Designing a minibinder against a bacterial heme-binding protein

The target is a heme-binding protein from bacteria, and the sequence used may be a single domain of it.

Target sequence: MAITLEEAKLILDGAIAQAEELNIKVSAAVVDGGGRLIAMNKMDGAIWASGYGCIGKAVGSSAFGRPSGEMQERADQPTPRGVAAASGGEMILGQGAVPIIRNGVVEGACGVGGGTSQQDEDCAKAGVAKL

Starting binder, 91 residues: SISAPAKEVREALEKAAASDEEFTADDVLLVLRFFKSKYYDNPEVQRFLRMLIEKYFGDVDLKKLSKEEQIKLGKKILEKVLKELEEEENQ

Predicted structure:
């Protein structure tokens, strides 16, 4: 089953609520299992790069079916780097995204940018938890 | 027929393996998952790549392997995966 827009909005609301609890300003994005954008929100005052960061991290998490932070240690190795390049430059192998897995299937991911790497991941986790 | 996607995956694996003396089992898994995501809307490719991942990685905990163990396992899995991809490519 594909992530619906309604589900993506619930995830985004959860991510933003967590960012508010942490007193940070972020962008959050939800992509489907093919890494294609479903929806995103940019908080007022979030830095412009966070919008690109949240999407790129979500693309990476969706593609590999793992939190994007698990790829961060390997990001400069030939194969992960080569796959990220093959995505057309849309993938970022840095912490801040987690996959959306239902019934053992990677259906997409939520990515967050604008805080520290751990804060971004915490927001993404809080968002996915709303499902 | 998934001949063209199978060729694409095989060529990507061959290129990655040729470029890295330390090519691991996890690297094989990364490439397979990338293409599974790329072909998200193609049920036949989805089923085939899911089968390969389960067949060669379903009973393995890669996080428990040393780097040398992953490299050795990577070579074994790669050979078998390339053969299966070649068979699909030729259908």
């Amino acid at each position: 089953m594909a992530i619906t827009l309604e589900e993506a909005k619930l995830i985004l609301d959860g991510a933003i609520a967590q960012a508010e609890e942490l007193n940070i300003k972020v962008s959050a994005a939800v992509v489907d299992g093919g890494g294609r954008l479903i929806a995103m929100n940019k908080m007022d005052g979030a830095i412009w790069a966070s919008g690109y960061g949240c999407i790129g991290k979500a693309v990476g998490s969706s593609a590999f079916g793992r939190p994007s932070g698990e790829m961060q240690e390997r990001a400069d190795q030939p194969t992960p780097r080569g796959v990220a390049a093959a995505s057309g430059g849309e993938m970022i192998l840095g912490q801040g995204a987690v996959p959306i897995i239902r019934n053992g299937v990677v259906e997409g991911a939520c990515g967050v940018g604008g805080g520290t790497s751990q804060q971004d991941e915490d927001c993404a986790k809080a968002g996915v938890a709303k499902l | 027929s998934i001949s063209a996607p199978a060729k694409e995956v095989r060529e990507a694996l061959e290129k990655a393996a040729a470029s890295d003396e330390e090519f691991t089992a996890d690297d094989v898994l990364l490439v397979l998952r990338f293409f599974k995501s790329k072909y998200y809307d193609n049920p036949e490719v989805q089923r085939f790549l899911r089968m390969l991942i389960e067949k060669y990685f379903g009973d393995v905990d890669l996080k428990k392997l040393s780097k040398e163990e992953q490299i050795k396992l990577g070579k074994k899995i790669l050979e078998k995966v390339l053969k299966e991809l070649e068979e699909e490519e030729n259908q």

The target's site combines a hydrophobic helical surface (Ala63, Phe64, Met71, Pro78, Thr79, Pro80, Val83, Ala86), a glycine-rich loop (Gly33 to Gly35) and the charged residues Arg36, Arg66, Glu70 and Arg74. Every verdict on binding comes from a computed assessment of the interface, and the structures too are predictions, not measurements. Mutations are always in the binder, and each variant is compared with its parent, the best design so far.

1. Problem: In the binder's second helix, Asp26 forms salt bridges with target Arg66 and Arg74, while Asp27 pairs with Arg74 and touches Thr79. What does D26E/D27P do? Solution: It is predicted to destabilize the complex severely, and no reliable pose emerges. Proline removes a charge and a backbone hydrogen-bond donor, while glutamate extends the other charge outward. Either could upset the arginine pairing.

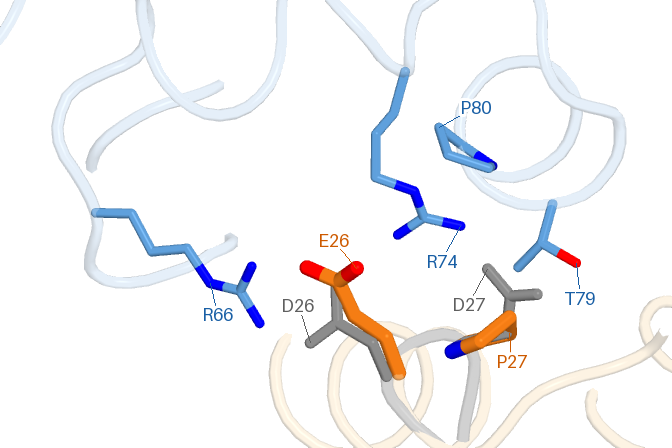
D26E/D27P on the parent's pose near target Arg66 and Arg74, with old side chains gray, new ones orange and target residues blue. Dashes in these pictures mark polar contacts in a single prediction; only those that persist from model to model count as bonds in the text.

2. Problem: Binder Ser37, on the same helix, hydrogen-bonds to the backbone of target Gly33 and rests against Ala63. How does S37L fare? Solution: A large destabilization is predicted, with no dependable placement of the binder. Leucine cannot make the side-chain hydrogen bond and is probably too bulky so near the target's backbone.

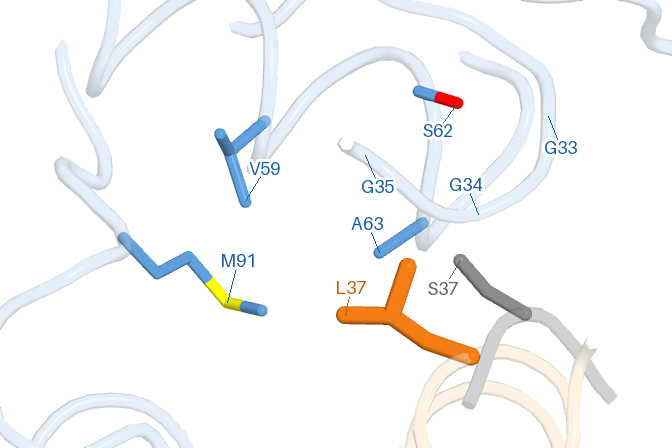
S37L with target Gly33, Gly34 and Ala63.

3. Problem: Binder Phe34 lies against target Val83, Ala86, Ser87 and Met91, and loop residue Asp41 forms a salt bridge with Arg36. What follows from F34I/D41N? Solution: The pair is predicted to destabilize the complex greatly, leaving its geometry uncertain. Isoleucine probably covers less of the patch than a ring does, and asparagine lacks the charge, but their effects cannot be separated.

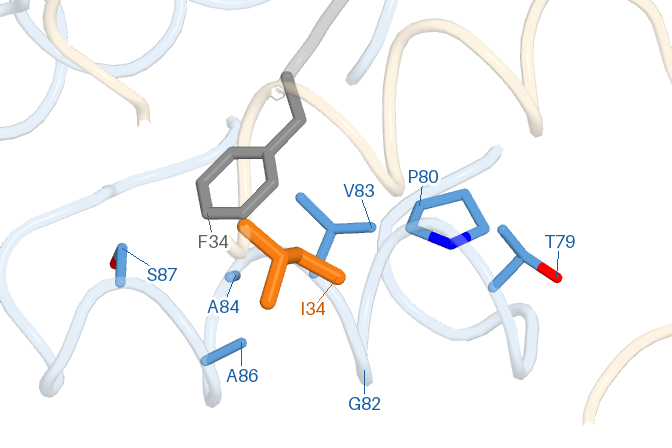
F34I on the parent's pose, with target Val83, Ala86 and Ser87.

4. Problem: Binder Phe23, in a loop, touches target Thr79, and Leu30 nestles against Phe64, Met71 and Pro80. What about F23L/L30K? Solution: The modelled complex is much less stable and has no trustworthy pose. Placing a lysine on hydrophobic residues near target arginines is likely costly, though losing the ring at 23 may also matter.

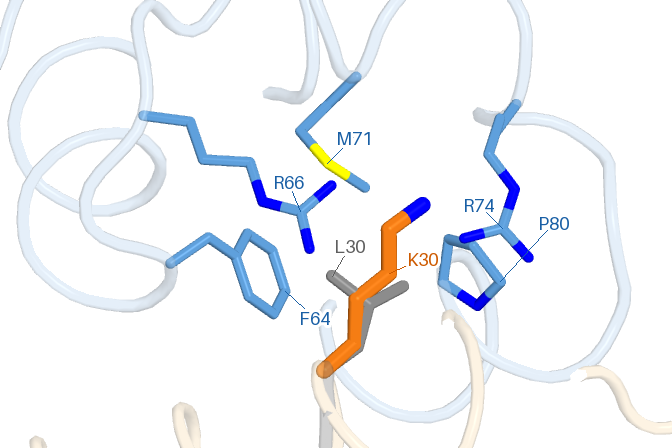
L30K on the parent's pose, with target Phe64, Met71 and Pro80.

5. Problem: Val31, in the binder's second helix, only grazes target Thr79 and Val83. What happens with V31F? Solution: It is predicted to destabilize the complex markedly. The ring does pack against those residues, but binder Phe34 loses target Ser87, and binder Lys63 loses its salt bridge with Glu70. The added bulk seems to shift the binder, gaining local contact at the expense of the wider fit.

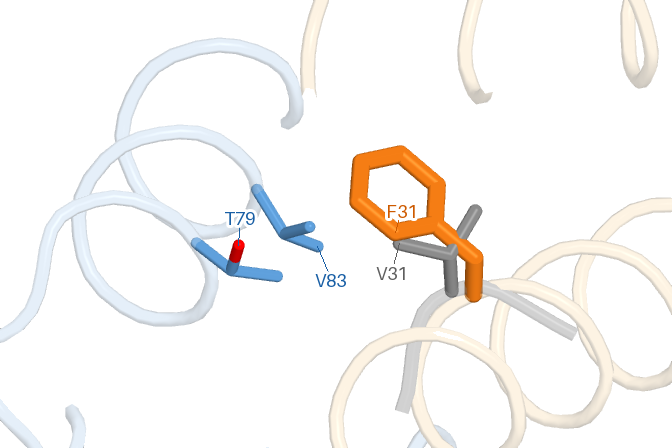
V31F with target Thr79 and Val83.

6. Problem: Binder loop residue Tyr40 lies over target Gly33 and Gly34. What is the effect of Y40L? Solution: Predicted stability falls sharply, and the binder finds no convincing position. Glycines leave backbone exposed, which a flat ring probably covers better than branched leucine.

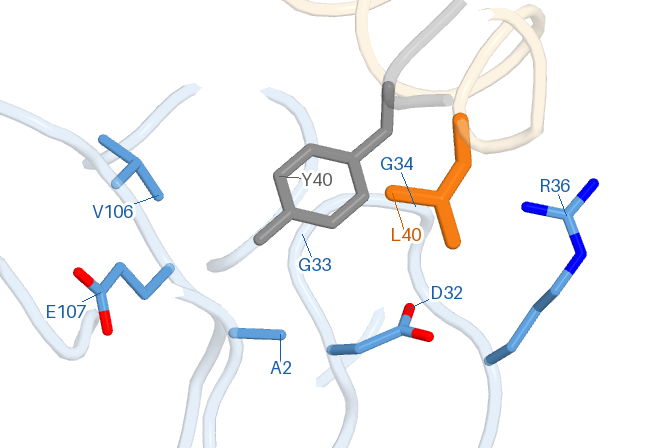
Y40L with target Gly33, Gly34 and Arg36.

7. Problem: Binder Ser37 and Tyr40 both meet the target's glycine loop, by a hydrogen bond and by packing respectively. How does S37R/Y40A compare? Solution: This variant is predicted to destabilize the complex heavily, with no reliable pose. Arginine may crowd the serine's space, while alanine would leave the glycines uncovered. Either could suffice.

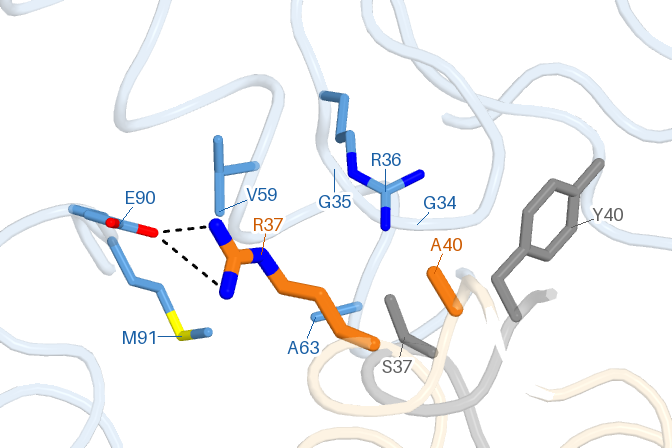
S37R/Y40A with target Gly34, Arg36 and Ala63.

8. Problem: Ala12 and Ser19, in the binder's first helix, make no consistent target contact. What does A12F/S19E bring? Solution: It is predicted to stabilize the complex and becomes the parent. Phe12 reaches target Gly82, Val83 and Ala86, while Glu19 just brushes Pro78. Extending the hydrophobic interface with the ring is the likelier cause, although neither mutation is tested alone.

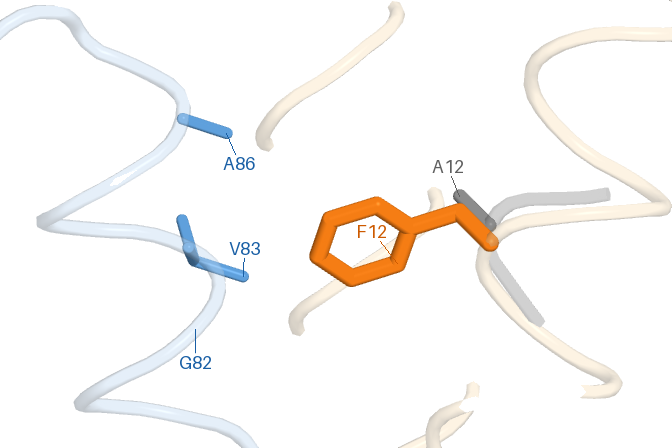
A12F with target Gly82, Val83 and Ala86.

9. Problem: Binder Phe23 and Asp27 both touch target Thr79, and Asp27 also pairs with Arg74. What comes of F23T/D27L? Solution: Severe destabilization is predicted, and no pose can be trusted. Threonine offers less packing surface, and leucine cannot balance the arginine's charge, so both mutations are plausible causes.

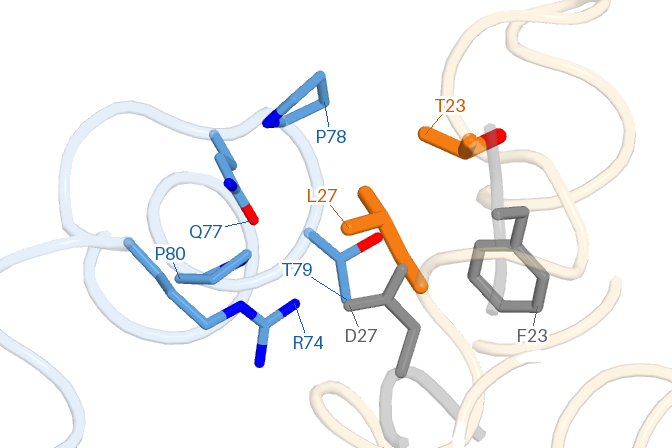
F23T/D27L on the parent's pose, with target Arg74 and Thr79.

10. Problem: In the current parent, binder Leu30 contacts target Phe64, Met71 and Val83. Does L30I matter? Solution: The mutation is predicted to stabilize the complex and is carried forward. Ile30 keeps Phe64 and Met71 but meets Thr79 and Pro80 in place of Val83. Size and hydrophobicity are unchanged, so branching nearer the backbone probably fits this hollow better.

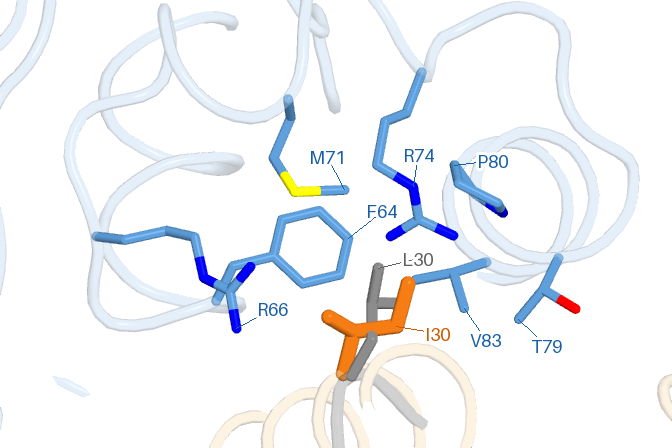
L30I with target Phe64, Met71, Thr79, Pro80 and Val83.

11. Problem: Binder loop residue Asp20 rests on target Pro78, and Leu29, in the second helix, hardly reaches Arg66. What does D20N/L29Y do? Solution: Together they are predicted to stabilize the complex, giving a new parent. Asn20 stays on Pro78, and Tyr29 packs against Arg66, plausibly because aromatic rings associate well with arginine. Elsewhere, binder Phe12 regains contact with Ala86. Binder Arg33 loses a hydrogen bond to the backbone of target Phe64 but also escapes the like charge of Arg66.

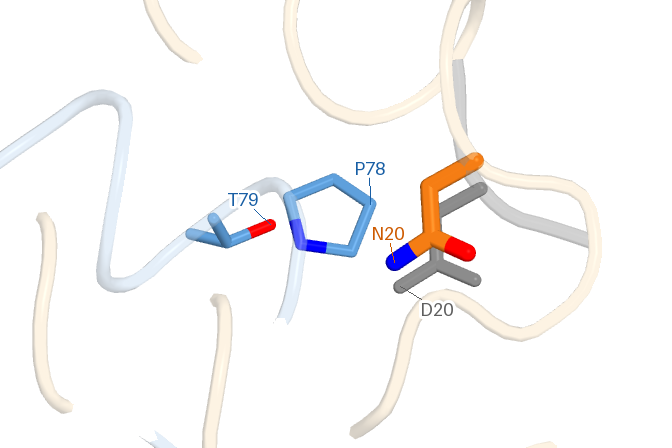
D20N with target Pro78 and Thr79.

12. Problem: Pro43 and Ile71, in the binder's third and fourth helices, have no lasting target contact. How does P43E/I71Q fare? Solution: Predicted stability is essentially unchanged, and the parent stays. Neither new residue engages the target, which probably explains the indifference. Binder Asn20 gains a hydrogen bond to target Thr79, while Phe23 slips off it.

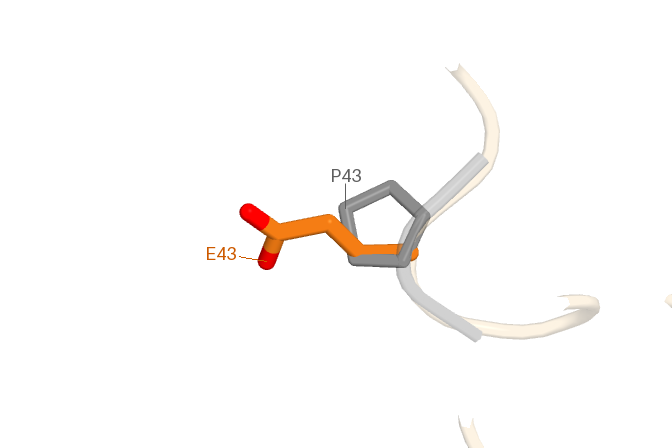
P43E, with no target residue near enough to draw.

13. Problem: Binder Asn20 touches target Pro78, and Tyr40 covers Gly33 and Gly34. What results from N20D/Y40F? Solution: The complex is predicted to be about as stable as before, so the parent is retained. The new residues keep the same contacts. Given the Y40L result, position 40 seems to need the ring rather than the hydroxyl. The return to Asp20 also suggests that Tyr29 supplies the gain in variant 11.

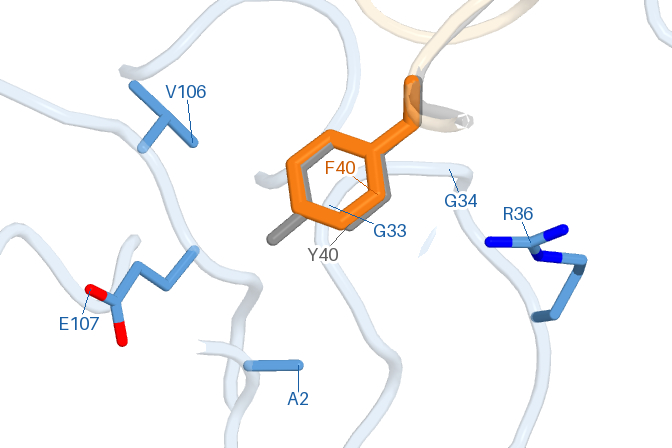
Y40F with target Gly33, Gly34 and Arg36.

14. Problem: Binder Phe12 sits against target Val83 and Ala86, and Asp26 bridges Arg66 and Arg74. What about F12R/D26N? Solution: It is predicted to destabilize the complex drastically, with no credible pose. Arginine brings charge to a nonpolar patch, and asparagine gives up the salt bridges, so the loss may come from either or both.

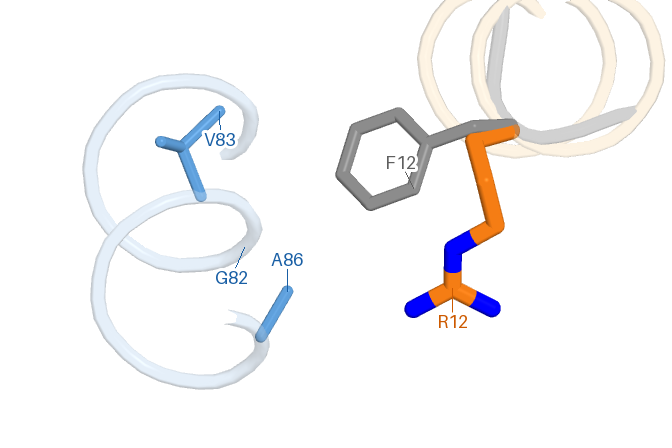
F12R on the parent's pose, with target Gly82, Val83 and Ala86.

15. Problem: Binder Asp26 pairs with target Arg66 and Arg74, while Phe34 spans Val83, Ala86, Ser87 and Met91. What does D26E/F34L do? Solution: The prediction is a far less stable complex without a well-defined pose. Charge and hydrophobicity are both preserved, which suggests that shape matters at one or both positions.

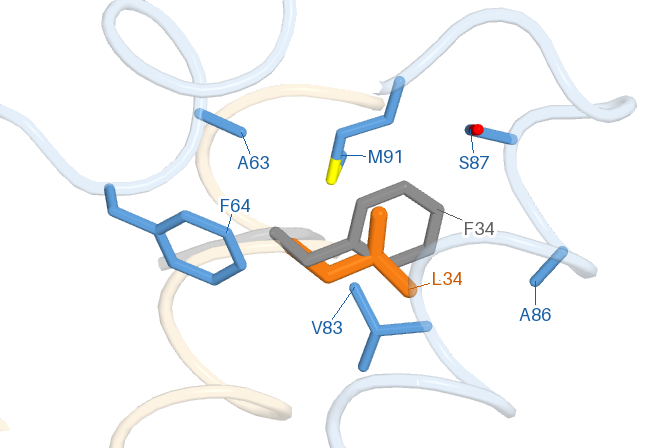
F34L with target Val83, Ala86, Ser87 and Met91.

16. Problem: Binder Arg33 lies along target Phe64, and Ser37 touches Ala63 while hydrogen-bonding to Gly33. How does R33Q/S37A compare? Solution: It is predicted to destabilize the complex strongly. Gln33 only skims Ala63 and Phe64, and Ala37 keeps Ala63 but lacks the hydrogen bond. Small size alone may not be enough at 37, though the weaker packing at 33 could equally be responsible.

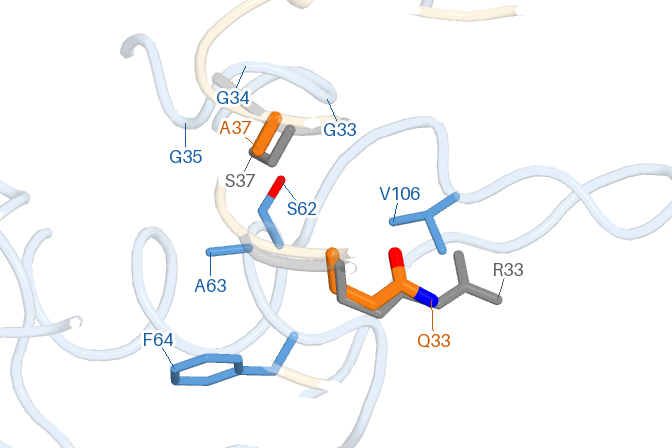
R33Q/S37A with target Gly33, Ala63 and Phe64.

17. Problem: Binder Asp26 engages target Arg66 and Arg74, and Tyr29 leans on Arg66. What is the outcome of D26E/Y29F? Solution: A large destabilization is predicted. Phe29 still packs against Arg66, and Glu26 pairs with Arg66 but no longer with Arg74. The longer acid probably misplaces its charge, consistent with every variant containing D26E, although the missing tyrosine hydroxyl may contribute.

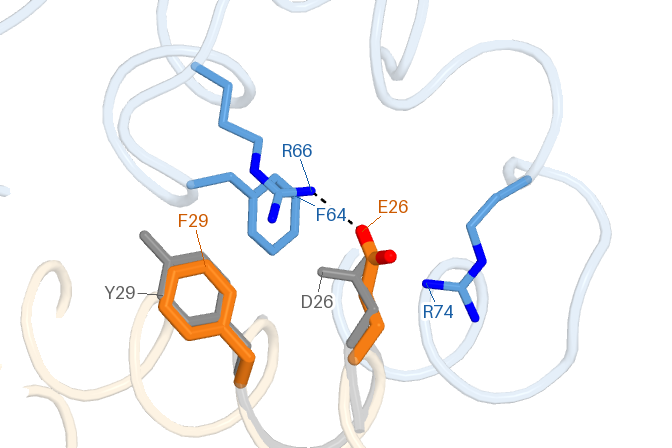
D26E/Y29F with target Phe64, Arg66 and Arg74.

The best design overall is variant 11, which carries A12F/S19E/D20N/L29Y/L30I. Its modelled interface is confident, and it is predicted to form a much more stable complex than the starting binder.

Final sequence: SISAPAKEVREFLEKAAAENEEFTADDVYIVLRFFKSKYYDNPEVQRFLRMLIEKYFGDVDLKKLSKEEQIKLGKKILEKVLKELEEEENQ

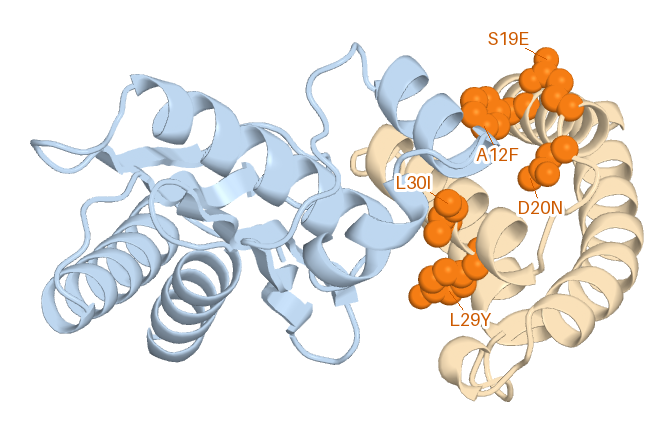
The final complex, with the target pale blue, the binder pale orange and side chains that differ from the start as orange spheres.

Against this target, the predictions favor an interface carried by the binder's second helix. Its hydrophobic center is Ile30, against target Phe64, Met71, Thr79 and Pro80, together with Phe34, against Val83, Ala86, Ser87 and Met91. Binder Phe12 extends that patch, Phe23 covers target Thr79, and Arg33 lies along Phe64. Target Arg66 and Arg74 appear best served by short acids at binder positions 26 and 27, with tyrosine at 29 against Arg66. The glycine loop favors a small hydrogen-bonding serine at 37 and an aromatic ring at 40. Binder Asp41 and Lys63 add salt bridges to target Arg36 and Glu70, though neither is tested alone, while position 20 accepts asparagine or aspartate.

The clearest things to avoid are bulk at binder positions 31 and 37 and leucine in place of the ring at 40. With less certainty, because these mutations come in pairs, the predictions also disfavor positive charge at 12 or 30, aliphatic replacements for Phe34, lengthening Asp26, and removing the charge at 26 or 27.